The target, a STAS/SEC14 domain-containing protein from Sphingomonadaceae: MFDAQFDPRRCRLHIRYTGFWSAHDAHAIVDRMRAALAGAAGPAARSFTLLDDLRDWPVQSQEVLEITRGFADLVRRAPVSLNAMIVPSALLRLQVGRTLHDLPNCSIFDTYEEADRWLAKVETVAT

The starting design, a 73-residue helical minibinder: SRLDAILEEADNFSPEQRKAFWSYADQFYEADKKGDKKKKKKIYKKAKKEFTEEEIKIFKRLVKQLKKEMEQQ

Folding the sequences together gives this model.
């Protein structure tokens, strides 16, 4: 499952990754990722924070992980001010960390609370 | 990487088996990092009940490689 929700109050895109993916799922989700990032940026290419939530995303097949390498390129091209990843699994952390090492402004956390606090440092709450 | 090659050996597991296998490996690693030998033994016993001897050989290589690569970071 891939679920992207934009919070306009925080200007934050929250993407939830869940369950095991087929290679077909992974290819389709690349397009959904592109659309979600474009939607968050809007026509003015506004800056936004990104929360990648991998708490319920188990280690995937090597084929799926290879396809998801394209996510890093999509994020790099979007106006993402900070990118927090919640990755409690040490195994998954090693796999995604190699792919995302080159992303600017990206940090990996064990918990939602740590990631949320980190992103909040640059966010403005709309009234 | 050598970790990815080991993980690929488990690609034939069912989704439920892979979930349990990765969870046990992560838990074993965390217990080892804390020096909690009792927890390590408990996790290993659980894994031995759910997986074959061949699969346990994969598990052993996985946790060894996971420790090695985490130490390199």
């Amino acid at each position: 499952m891939f679920d992207a929700q934009f919070d306009p109050r925080r200007c934050r895109l929250h993407i939830r990754y869940t369950g095991f993916w087929s290679a077909h799922d992974a290819h389709a989700i690349v397009d959904r990722m592109r659309a979600a990032l474009a939607g968050a940026a809007g026509p003015a290419a506004r800056s936004f924070t990104l929360l990648d939530d991998l708490r319920d995303w188990p280690v995937q097949s090597q084929e799926v992980l290879e396809i998801t390498r394209g996510f890093a390129d999509l994020v790099r091209r979007a106006p993402v001010s900070l990118n927090a990843m919640i990755v409690p699994s040490a195994l998954l952390r090693l796999q995604v960390g190699r792919t995302l090492h080159d992303l600017p402004n990206c940090s990996i956390f064990d918990t939602y609370e740590e990631a949320d606090r980190w992103l909040a440092k640059v966010e403005t709450v709309a009234t | 990487s050598r970790l990815d090659a080991i993980l690929e050996e488990a690609d034939n597991f069912s989704p439920e088996q892979r979930k349990a296998f990765w969870s046990y490996a992560d838990q074993f690693y965390e217990a080892d990092k804390k020096g909690d030998k009792k927890k390590k033994k408990k996790i290993y016993k659980k894994a031995k009940k759910e997986f074959t001897e061949e699969e346990i050989k994969i598990f052993k290589r996985l946790v060894k490689q996971l420790k090695k690569e985490m130490e390199q970071q």

The site has two parts. Target residues F20, V59, Q60 and S61 lie in loops beside helical Q62, while S89 leads into a helix bearing A90, L91, L94, Q95 and R98. The binder faces them with helices 1, 2 and 4, and all substitutions are in the binder. Every structure and outcome here is a computed prediction, not a measurement.

## Mutant 1

The substitutions are S to D at position 1, R to A at 18, Y to W at 29 and Q to G at 73. The original residues touch target R98, F20, A90 and L94, respectively. When these are introduced, predicted binding declines sharply. The binder cannot be placed reliably, and no single cause can be isolated.

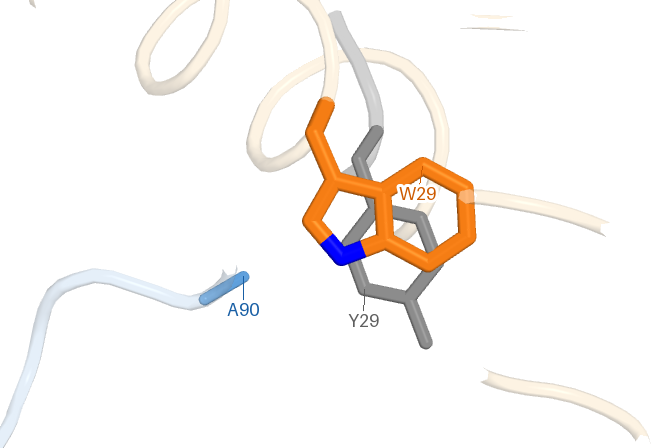
Y to W at position 29 beside target A90, with the old side chain gray, the new one orange and the target blue. Only one of the repeated predictions is pictured each time, with dashes for its possible hydrogen bonds; some don't hold up in repeat predictions, and the text doesn't count them.

## Mutant 2

D to N at position 4 replaces a residue touching target Q62 and salt-bridging R98; R to M at 18 replaces one against target F20. If tested, this pair should come out behind the starting design. No dependable complex emerges; losing the salt bridge without compensation may contribute.

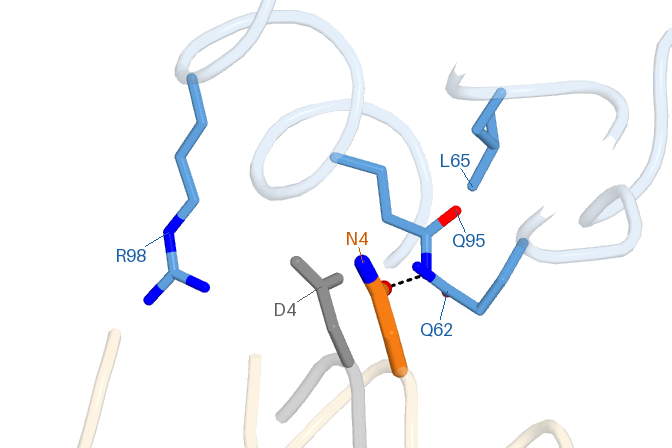
D to N at position 4, with target Q62, L65, Q95 and R98.

## Mutant 3

L to N at position 7 changes a helix 1 residue resting against target V59 and Q95. Carrying it, the binder is predicted to interact more weakly. Its placement is uncertain, but polar asparagine probably suits this partly hydrophobic surface poorly.

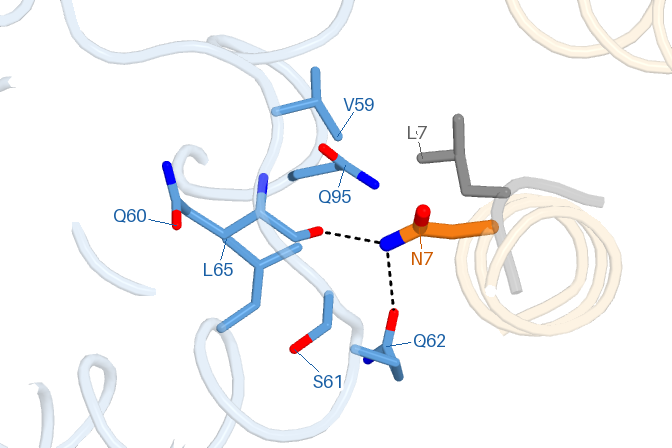
L to N at position 7, near target V59, Q62 and Q95.

## Mutant 4

S to T at position 1 accompanies L to R at 3. Binder S1 hydrogen-bonds to target R98, and L3 lies against target L91 and L94. With both introduced, predicted binding falls steeply, leaving no convincing arrangement. A plausible cause is the positive charge brought against the target's leucines.

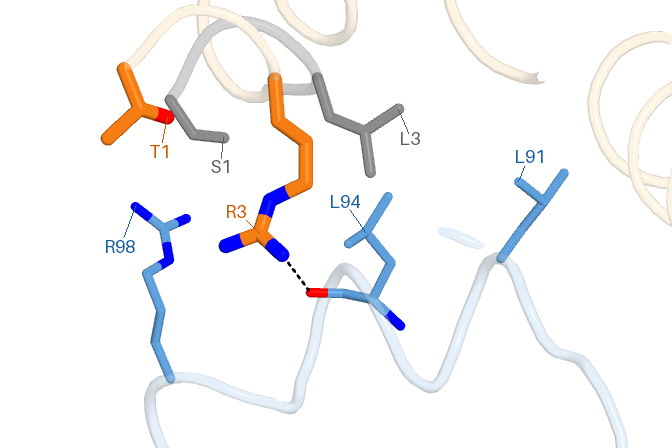
L to R at position 3 and S to T at 1, with target L91, L94 and R98.

## Mutant 5

L to V at position 7, beside target V59 and Q95, joins D to G at 26. Binder D26, in helix 2, hydrogen-bonds to target S89 and the backbone of A90 and L91. This mutant should finish far behind the starting design. Its geometry is unresolved, but glycine cannot make those side-chain bonds, and valine's shorter reach may also matter.

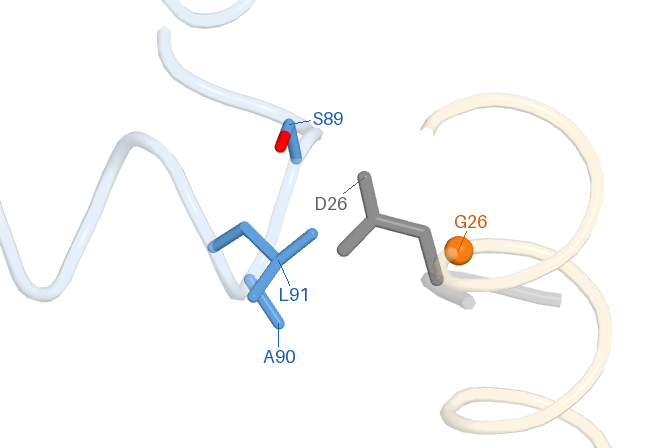
D to G at position 26, laid onto the earlier pose, with target S89, A90 and L91.

## Mutant 6

This mutant combines D to Y at position 11, W to K at 22, E to V at 69 and Q to D at 73. Binder D11 grazes target S61 and Q62, and W22 covers V59 and L91. Binder E69 and Q73 meet target L94, with E69 also salt-bridging R98. The predicted interaction is far weaker, with no trustworthy structure. Lysine against hydrophobic surface is one suspect among several.

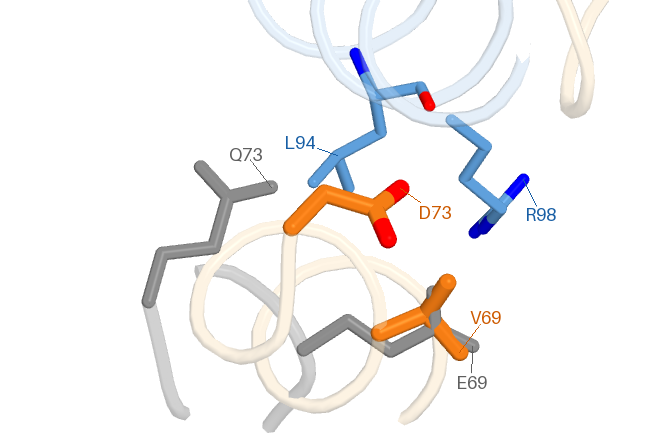
E to V at position 69 and Q to D at 73, laid onto the earlier pose, with target L94 and R98.

## Mutant 7

The substitutions are D to E at position 4, P to F at 15, R to Y at 18 and L to F at 66. Binder D4 meets target Q62 and R98, P15 and R18 touch target F20, and L66 covers target A90, L91 and L94. When all are introduced, predicted binding drops greatly. No clear binding mode appears; every replacement is larger, so crowding is possible.

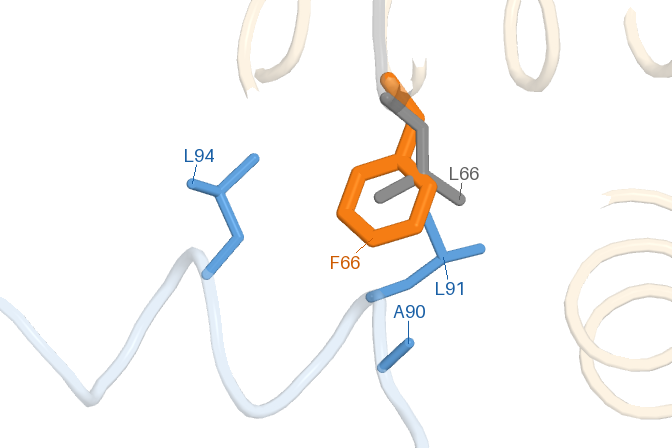
L to F at position 66, with target A90, L91 and L94.

## Mutant 8

L to M at position 66 alters only that helix 4 contact with target A90, L91 and L94. If tested, it should come out ahead of the starting design, and it is carried forward. M66 keeps the same partners, and binder L7 gains target L91, although binder S1, R18 and D26 each give up a contact. Flexible, unbranched methionine may fit this patch more comfortably.

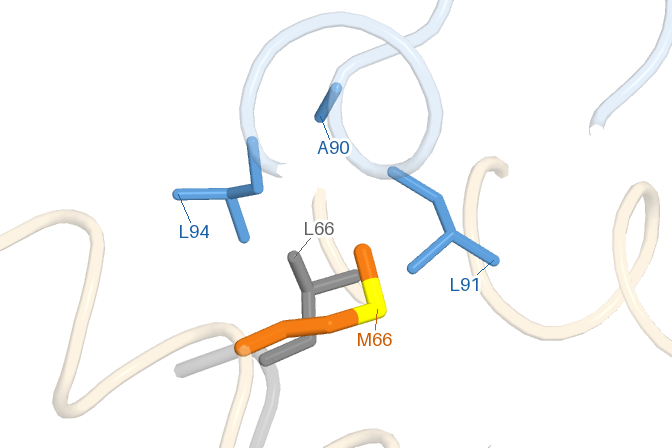
L to M at position 66, with target A90, L91 and L94.

## Mutant 9

E to G at position 69 replaces a side chain that leans on target L94 and salt-bridges R98. Carrying it, the binder forms a weaker predicted interaction than the best design so far. G69 scarcely reaches L94, and binder L3 loses target L91. Lost contacts and glycine's tendency to loosen helices could both contribute.

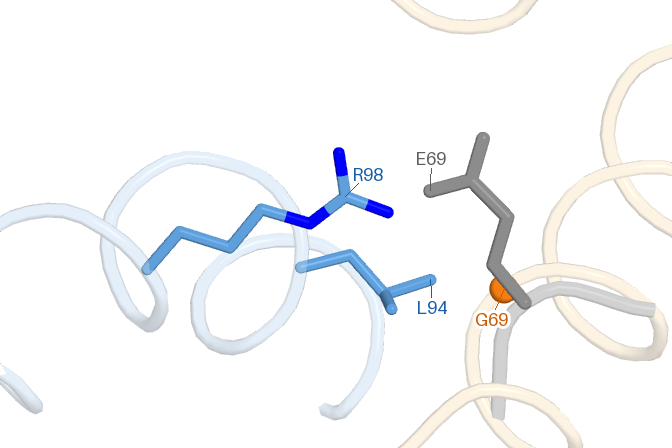
E to G at position 69, with target L94 and R98.

## Mutant 10

D to E at position 4, facing target Q62 and R98, comes with M to F at 66, facing A90, L91 and L94. When they are introduced, predicted binding declines. E4 loses the salt bridge. F66 retains its partners, but despite gains elsewhere, binder L7 and L62 lose target L91, and E69 loses target L94. The rigid ring may hold its neighbors away, though its effect is not isolated.

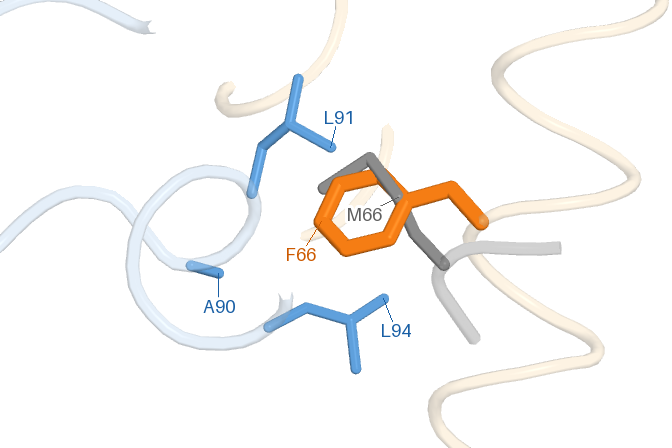
M to F at position 66, with target A90, L91 and L94.

## Mutant 11

W to I at position 22 changes the helix 2 residue spanning target V59 and L91. It should fall behind the best design so far. I22 touches both, and binder R18 even gains a hydrogen bond to the V59 backbone. The contacts alone do not explain the decline; a broad ring may fill the space better.

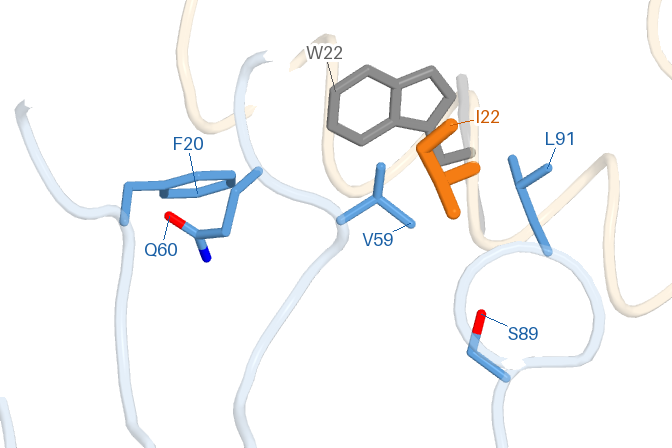
W to I at position 22, near target F20, V59 and L91.

## Mutant 12

L to I at position 7, now against target L91 and Q95, joins W to Y at 22, against V59 and L91. Carrying both, the binder has a stronger predicted interaction, and both are kept. I7 adds target Q62, while Y22 preserves the aromatic contacts. Binder D11 engages target S61 and the Q62 backbone, and M70 reaches target A90. The pair may seat the helices more closely, but neither substitution can claim the credit alone.

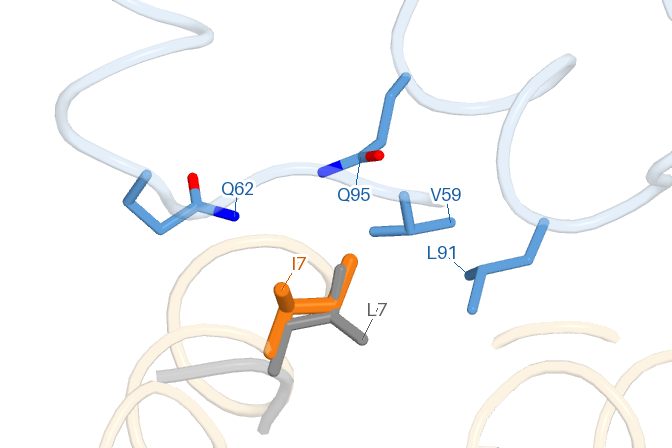
L to I at position 7, with target V59, Q62, L91 and Q95.

## Mutant 13

S to N at position 1 and Y to F at 29 accompany two reversions, I to L at 7 and M to L at 66. Binder S1 brushes target R98, Y29 touches A90, I7 meets Q62, L91 and Q95, and M66 covers A90, L91 and L94. With these introduced, predicted binding declines sharply. Most contacts persist, but binder L66 and M70 lose target A90. That fits methionine's earlier advantage without fully explaining so large a drop.

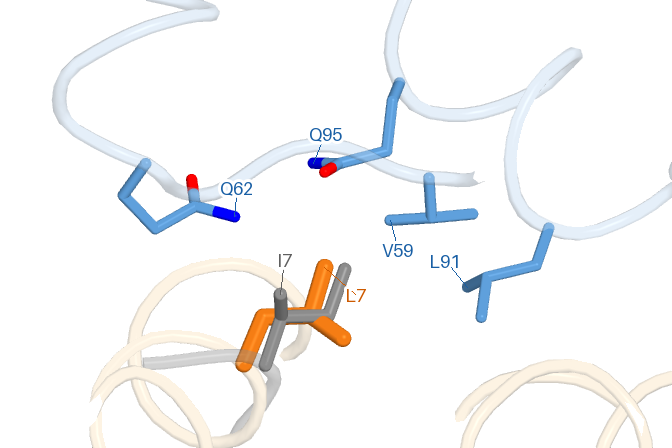
I to L at position 7, with target V59, Q62, L91 and Q95.

## Mutant 14

The substitutions are A to E at position 5, P to E at 15 and A to L at 47. Only P15 steadily touches the target, at F20. If tested, this mutant should come out ahead of the best design so far, so all three stay. E15 still meets F20, and no new contact explains the gain. The changes might instead stabilize the binder's fold.

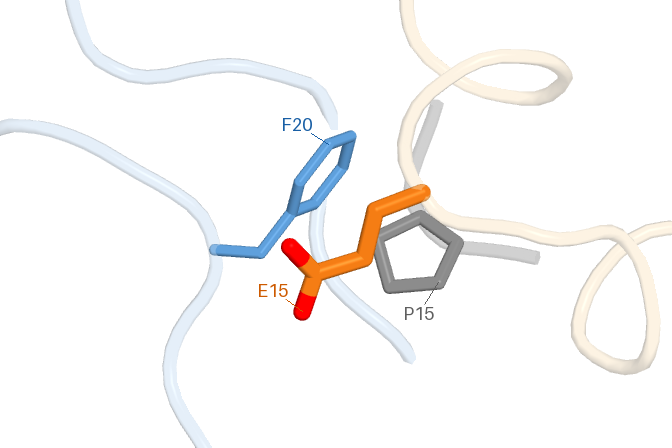
P to E at position 15, with target F20.

## Mutant 15

This mutant combines D to N at position 4, E to D at 8, D to M at 11 and R to M at 18. Binder D4 and E8 touch target Q62, with D4 also salt-bridging R98; D11 meets target S61, and R18 target F20. Carrying these, the binder is predicted to interact more strongly, and all four are retained.

N4 now hydrogen-bonds to target Q95, and D8 to the side chain and backbone of Q62. M11 spreads over target F20, V59 and Q60, while M18 and Y22 also touch F20. The bonds to target R98 disappear. Since the substitutions at 4 and 18 fare poorly in mutant 2, their value probably depends on context, perhaps the new hydrogen bonds and hydrophobic cluster.

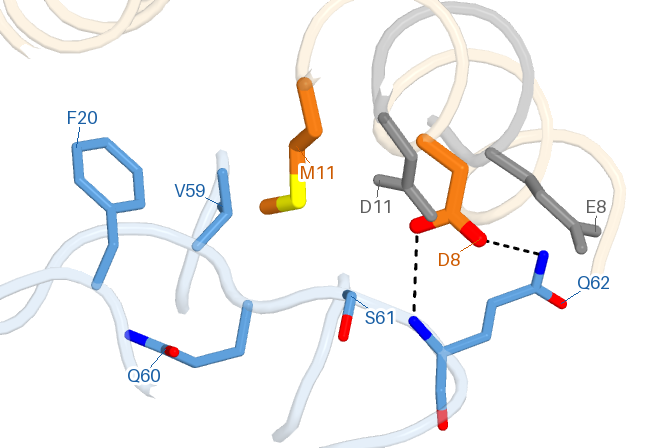
D to M at position 11 and E to D at 8, with target F20 and V59 through Q62.

## Mutant 16

D to Y at position 8 changes the hydrogen-bond partner of target Q62, and M to R at 11 changes the residue over F20, V59 and Q60. When both are introduced, predicted binding falls steeply. Neither new residue holds a steady contact; binder I7 also loses target L91, and Y22 target F20. Bulk at 8, charge at 11, or both probably unsettle this region.

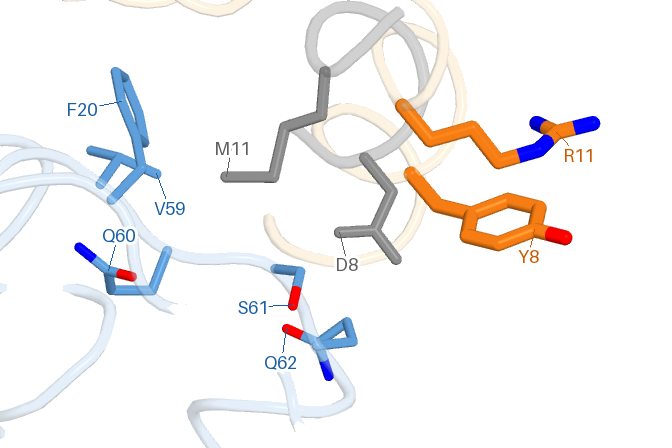
M to R at position 11 and D to Y at 8, with target F20 and V59 through Q62.

## Mutant 17

D to E at position 8 lengthens the acidic side chain bonded to target Q62. It should come out about level with the best design so far, and D8 stays. E8 keeps the backbone bond and touches target S61. Binder N4 gains a hydrogen bond to Q62, while M11 loses target F20, so gains and losses may cancel.

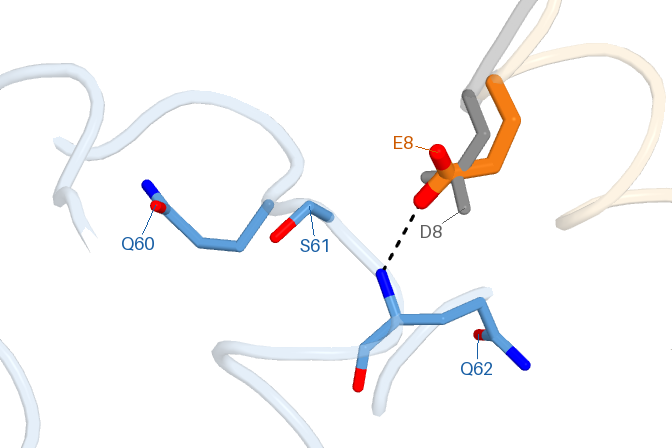
D to E at position 8, with target Q60, S61 and Q62.

## What the predictions favor

The best design overall is mutant 15, predicted to bind far better than the start, with a confidently modeled interface: SRLNEIIDEAMNFSEEQMKAFYSYADQFYEADKKGDKKKKKKIYKKLKKEFTEEEIKIFKRLVKQMKKEMEQQ

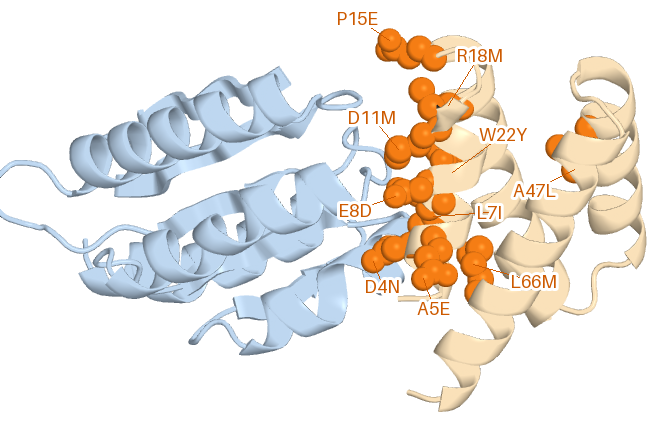
The final complex, with the target pale blue, the binder pale orange and side chains that differ from the start as orange spheres.

The predictions favor hydrophobic coverage of target A90, L91 and L94, supplied by binder L3, Y29, L62, M66 and M70. Methionine at 66 is the only gain isolated by a single substitution. Between target V59 and L91, they favor an aliphatic residue at binder position 7 and an aromatic at 22, with isoleucine and tyrosine the best pairing tried. Methionines at 11 and 18 extend the coverage to target F20, though their support comes from a combined mutant.

At the polar edges, the favored design has an acidic residue at position 8 for target Q62, asparagine at 4 for Q95, and aspartate at 26 for S89 and the adjoining backbone. Glutamate is preferred to glycine at 69, although salt bridges to target R98 appear dispensable.

The clearest things to avoid are asparagine at 7, isoleucine at 22 and glycine at 69. Combined mutants also argue, less directly, against positive charge at 3, 11 or 22, aromatic rings at 8 or 66, and glycine at 26.